The target was a DUF6598 domain-containing protein from Panicum miliaceum.

Target sequence: MDVGLMYSVIKRTTSVSRLSKVDLIFAYVKKALEGTIEIRVLSGPDAFYGNISACTTEVPSHILLYDSDVHGANTLGNDRVIQLLRRVVAVSVDQMLIFHINARNSDQDANINHYICDFTPLMKGSDKLEITCGVYKLQIKVTWSTLLLK

Starting minibinder sequence: NKEPIDVIQVTMSVERRSKKITEEDVIENIKKNLKKYKKMEPVSDKVIKRLFEALKAKVDEVVKILKKPGVTKFSTNVFVPVQ

Backbone model:
Amino acid sequence: MDVGLMYSVIKRTTSVSRLSKVDLIFAYVKKALEGTIEIRVLSGPDAFYGNISACTTEVPSHILLYDSDVHGANTLGNDRVIQLLRRVVAVSVDQMLIFHINARNSDQDANINHYICDFTPLMKGSDKLEITCGVYKLQIKVTWSTLLLK
Amino acid sequence: NKEPIDVIQVTMSVERRSKKITEEDVIENIKKNLKKYKKMEPVSDKVIKRLFEALKAKVDEVVKILKKPGVTKFSTNVFVPVQ
């Protein structure tokens, strides 16, 4: 049985004009489920200093979800939800969604705290995990659906 | 009872090179990217059309965000069925 074809195949294209540059990254995802991500700071500073990325079990290429060094550390709103660059991902039923979290205790701290966790996709409903990374206590919530498009 | 399907996930990253960025310019760049992609993968014209419509649907939001002061790059993603 050729279950090795469950790999995502990644292709990249670029087009540049005078006004914009557009990069597309294409991934083939077999038996995909839609995961909608929310990350909330339950305890810690009023901004998240660090980066958050995701990959899957068979595709180690990371999708950047947040990086305070790229966009600056925005003050969290009243809901304390981190404003992710991407909130929706497609994950194969046969894989796991893996988060890599790197946090500094403050903007100027050179010490980086690392945390890795995973989520098994569900056909529907939510799954969540509370984690501690340095001074941050985070709630990671993933809501799963089979409804990728109508 | 819906079953998971095969999809192509596309992450689109758009960098503003001019404050005069337009939807038409971004759409044209998308068309050029899809032409290149079709040469790389044996995908049907139907799948290419789905990819285009899904990406085109994001362009208004992307351009609005890229016109904000200090915002020079923005990314989004889409998924389309393979069949």

Every structure and binding effect described here was predicted by computer, not measured.

We begin with Y37F, in the binder's first helix, which the model said left the interface intact. Both rings rested against the target's K11 and F26, so the tyrosine hydroxyl appeared dispensable. The starting design remained the baseline.

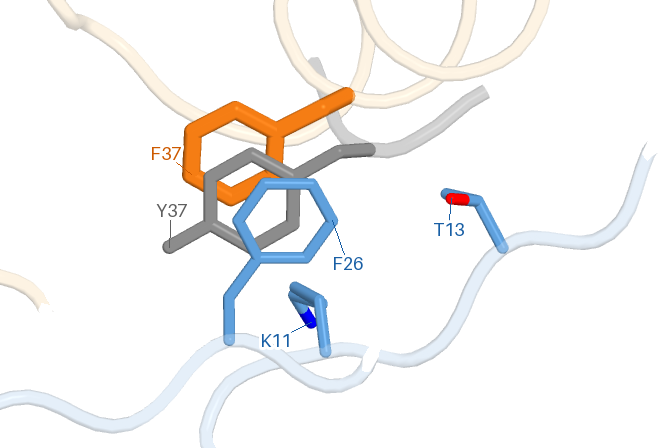
Y37F beside target K11, T13 and F26, with the old side chain in gray, the new one in orange and the target's residues in blue. Dashes in these pictures mark polar contacts in a single prediction; the discussion ignores those that don't recur across predictions.

Carrying S18N, the binder formed a predicted interaction that matched the baseline's, and the edit was not kept. This loop residue lay against the target's L19 and shared a backbone hydrogen bond with it, which asparagine could supply as readily as serine.

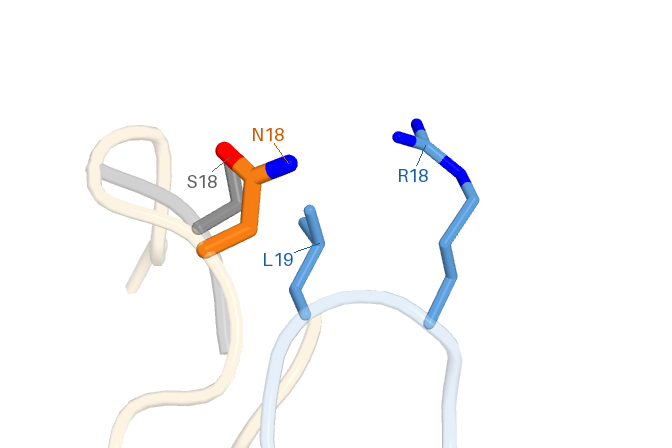
S18N with target R18 and L19.

The V10R and E15M edits, both in the binder's first strand, severely compromised predicted affinity and were dropped. Methionine kept the backbone bond to the target's K21 and added packing there. Arginine still touched the target's L24 and F26, but put a long, charged side chain on a greasy patch, and the binder's F79 lost contact with target V89 and A90. Arginine was the likelier culprit, though the pair could not be separated.

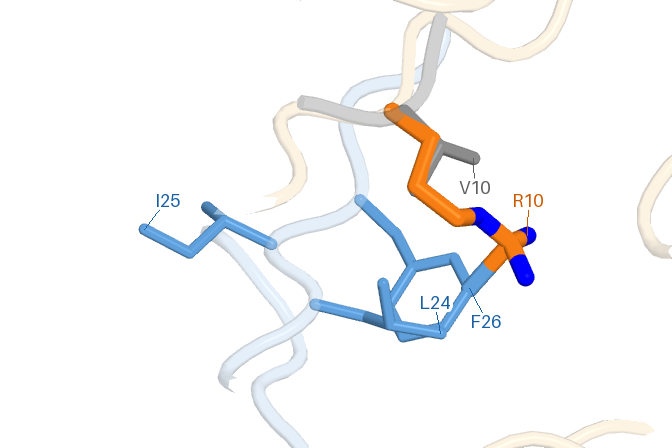
V10R with target L24, I25 and F26.

Next came Q9L with E53N, which the model said strengthened the interface. In the first strand, leucine kept the backbone bond to the target's A27 and traded glutamine's hydrogen bond to the backbone of target A90 for packing against target V29. Position 53, in the second helix, had no lasting contact before or after. A nonpolar side chain plausibly suited the surroundings of position 9, but neither edit was tested alone. Both entered the baseline.

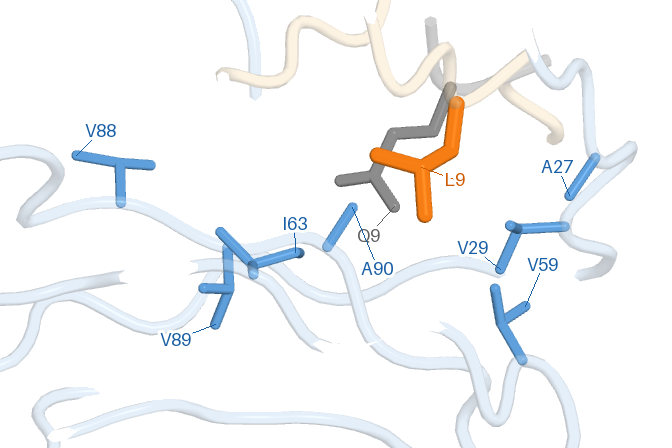
Q9L amid target A27, V29, I63 and A90.

With V10Y alone, the binder's predicted interaction was far weaker than the baseline's, so valine stayed. Valine had touched both L24 and F26 of the target, whereas tyrosine reached only F26. Taken with the arginine variant, this suggested a site suited to a compact, nonpolar side chain.

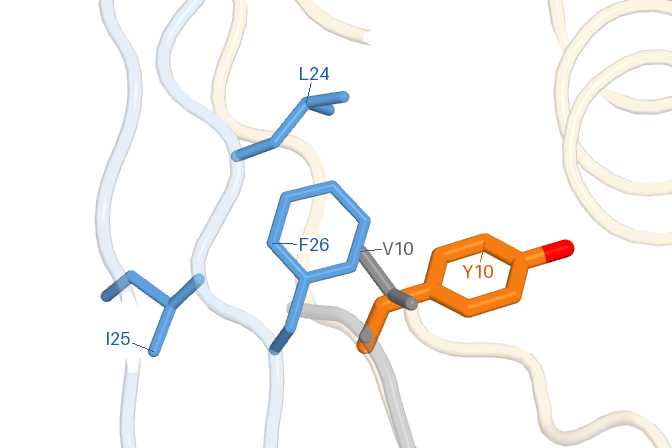
V10Y with target L24, I25 and F26.

The V7F and F79A edits sharply compromised predicted affinity and were rejected. In the first strand, F7 kept its backbone bond to the target's V29 but shifted its packing from target V29 and A32 to A32 and L148. In the second strand, alanine gave up the ring's hold on target V88, V89 and A90. Uncovering that hydrophobic patch was probably costly, although V7F may have contributed.

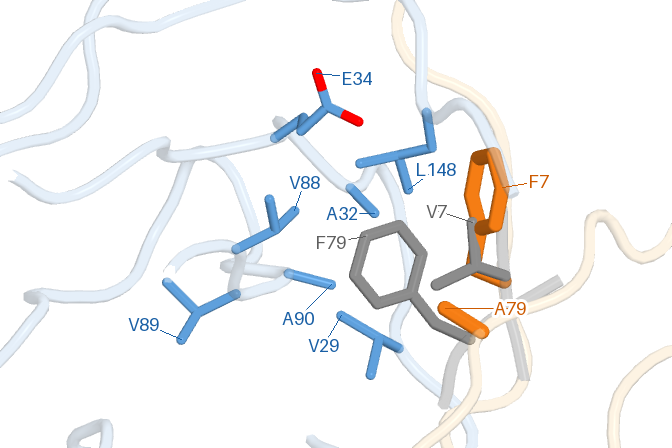
V7F and F79A with target V29, A32, V88, V89, A90 and L148.

For K58R with F79L, the model reported a weakened interface, and neither edit was kept. Arginine, in the second helix, pressed against the target's R86, keeping positive charge next to positive charge. Leucine held target V89 and A90 but lost V88. Either repulsion or poorer packing could have been responsible.

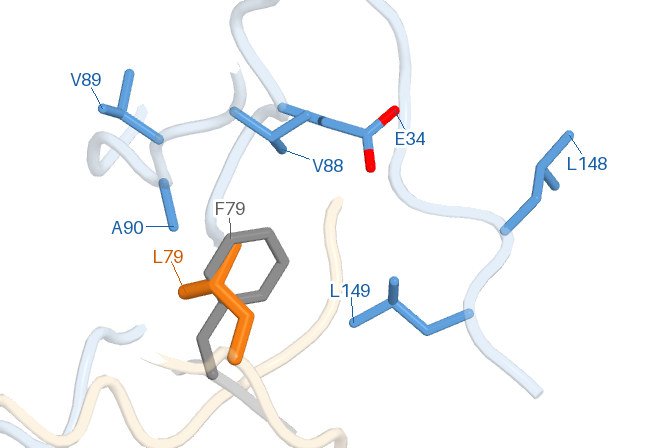
F79L with target V88, V89, A90 and L148.

Carrying only F79Y, the binder formed a predicted interaction weaker than the baseline's. Of the target's V88, V89 and A90, tyrosine held just A90. Even an added hydroxyl seemed to unsettle the fit. Every replacement at position 79 had covered less of this patch, and phenylalanine stayed.

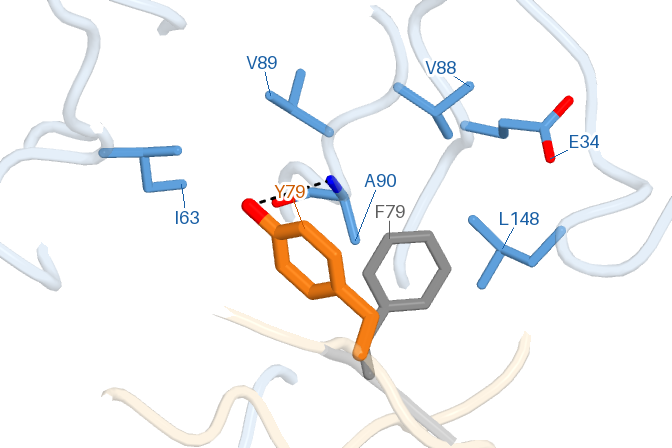
F79Y with target V88, V89 and A90.

The E3H and I8F edits compromised predicted affinity and were set aside. Position 3, in the opening loop, only grazed the target's T146 either way. In the first strand, F8 packed against target Y28 where isoleucine had met F26, and the binder's F79 lost target V88. The larger ring may have disturbed the fit, though it was not tested alone.

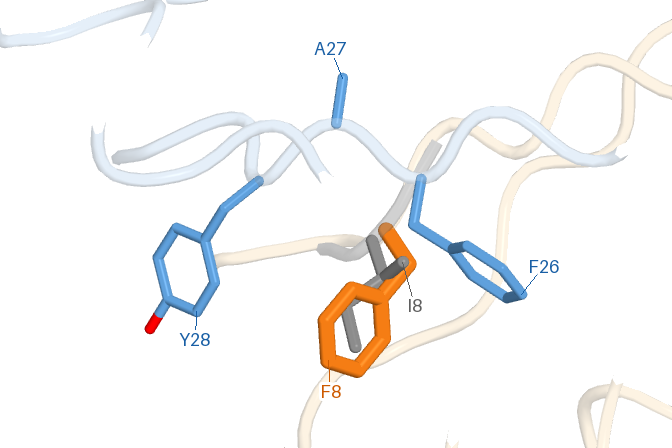
I8F with target F26, A27 and Y28.

The model said M40H, in the first helix, left the interface intact, and the baseline stood. Methionine had leaned on the target's T13, while histidine merely brushed K11. The binder's E41 swapped its salt bridge with target K11 for hydrogen bonds to target S8, so this region seemed adaptable.

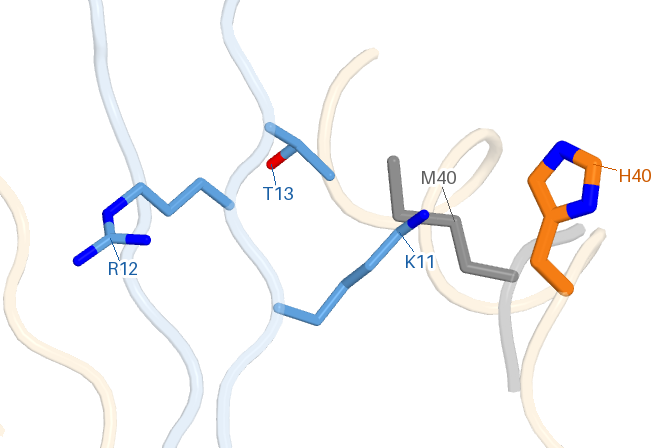
M40H with target K11, R12 and T13.

Carrying Y37Q and E41K, the binder matched the baseline's predicted interaction, and neither edit was adopted. Glutamine kept contact with the target's F26 but not K11, and the charge reversal at loop position 41 removed the salt bridge to K11. Apparently neither ring nor bridge was essential.

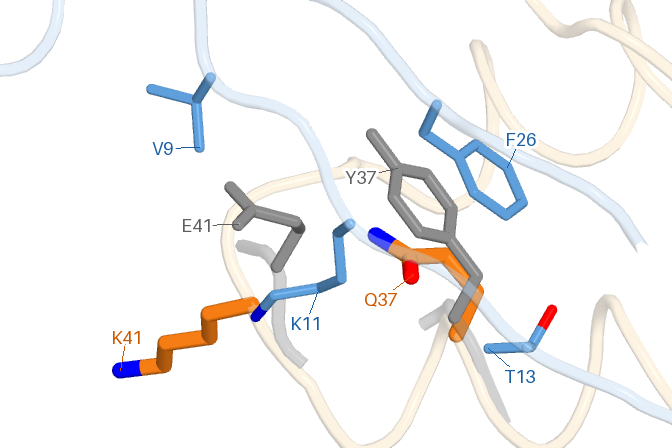
Y37Q and E41K with target K11, T13 and F26.

The R17Y edit, in the loop after the first strand, spared predicted affinity but was not kept. Tyrosine retained the backbone bond to the target's L19, lost a hydrogen bond to the backbone of S17, and extended its packing to target R18 and K21. Those changes may have cancelled out.

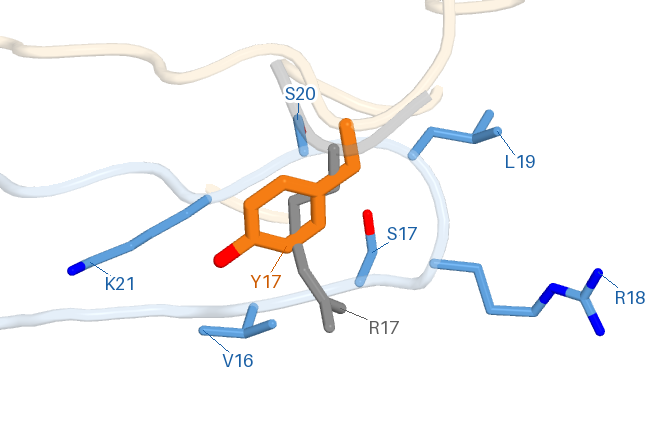
R17Y along target V16 to K21.

The model said L55N, in the second helix, left the interface intact, so the baseline held. Leucine had packed against the target's L24, which asparagine scarcely reached. The binder's L34 picked up contact with L24, perhaps compensating.

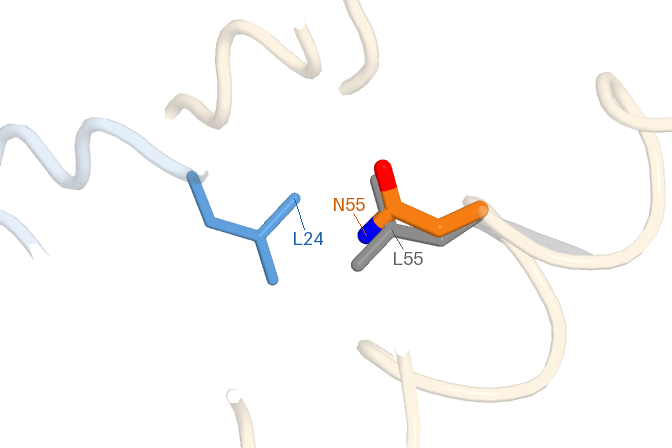
L55N with target L24.

Carrying K58D, the binder formed a predicted interaction stronger than the baseline's. Lysine had held a positive charge near the target's R86, and aspartate made a salt bridge with it. Turning repulsion into attraction was the natural explanation, consistent with the earlier arginine variant. The binder's L9 lost its contact with target V29, as it had in several other variants, without preventing the gain. K58D joined the baseline.

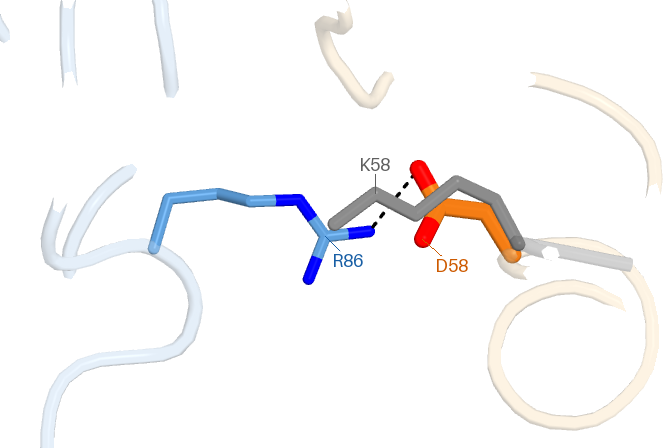
K58D with target R86.

The T11I edit, in the first strand, boosted predicted affinity and was carried forward. Isoleucine preserved the backbone bond to the target's I25 and added packing against target S61 and I63. Branched like threonine but larger and nonpolar, it probably filled space beside the paired strands. Contacts also shuffled between the binder's opening loop and the target's tail.

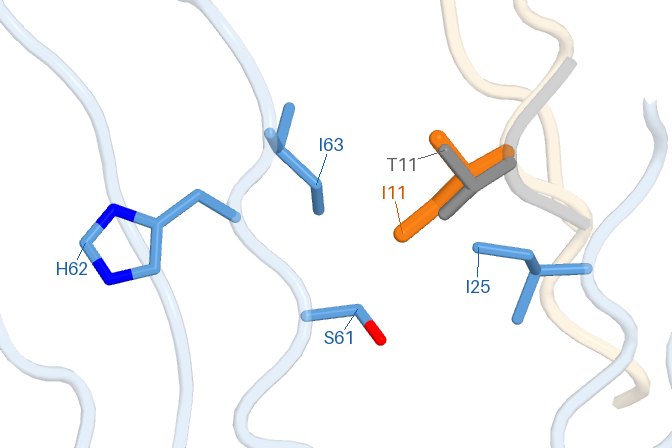
T11I with target I25, S61, H62 and I63.

For Y37F with E41M, the model reported an intact interface, and the baseline was unchanged. Phenylalanine again met the target's K11 and F26, while methionine replaced the K11 salt bridge with packing on target V9. Once more, that bridge looked expendable.

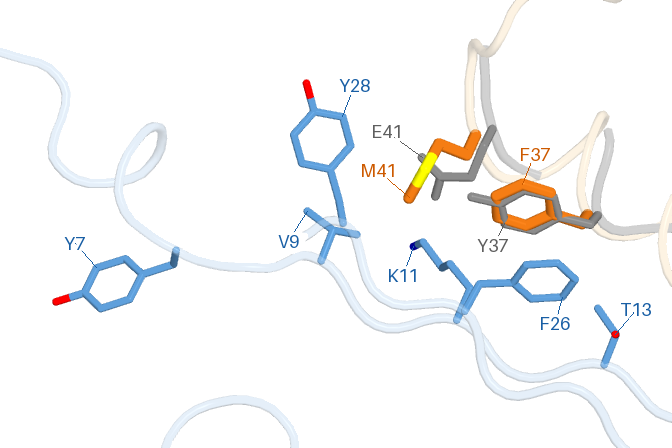
Y37F and E41M with target V9, K11 and F26.

Carrying E3Y and L9I, the binder matched the baseline's predicted interaction, and the pair was not retained. Tyrosine only skimmed the target's M123 and T146. Isoleucine kept the backbone bond to target A27 and added packing on V29 and A90, yet the extra contact brought no evident gain.

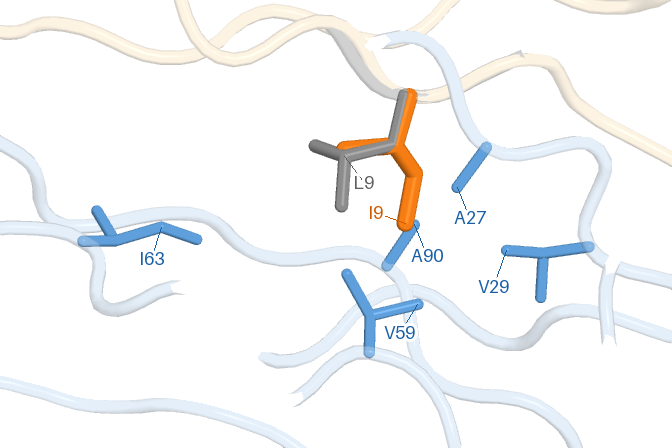
L9I amid target A27, V29, I63 and A90.

The best design therefore carried Q9L, T11I, E53N and K58D. Its predicted binding was far better than that of the starting design, and its interface was modelled with confidence.

Final sequence: NKEPIDVILVIMSVERRSKKITEEDVIENIKKNLKKYKKMEPVSDKVIKRLFNALKADVDEVVKILKKPGVTKFSTNVFVPVQ

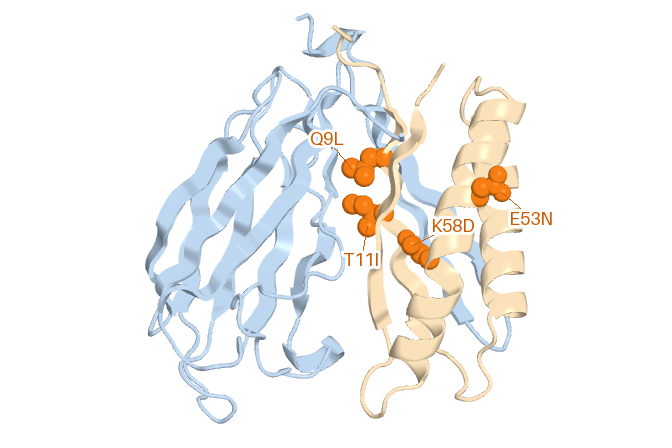
The final complex, with the target in pale blue, the binder in pale orange and the side chains that differ from the start as orange spheres.

So what did this target want? The predictions favored a binder strand paired backbone to backbone with the target's K21 to V29. Along it, they favored compact valine at position 10 against target L24 and F26, isoleucine at 11 against target S61 and I63, and probably leucine or isoleucine at 9. Elsewhere they favored phenylalanine at 79 over target V88, V89 and A90, and a negative charge at 58 facing target R86. The binder's D25, N29 and N33 hydrogen-bonded to the target between T13 and V22, but were never varied.

Binder positions 17, 18, 37, 40, 41 and 55 tolerated the edits tried. The predictions argued against bulk at 10, replacing the phenylalanine at 79 and positive charge at 58, and, less certainly because those edits came in pairs, against aromatic rings at 7 and 8.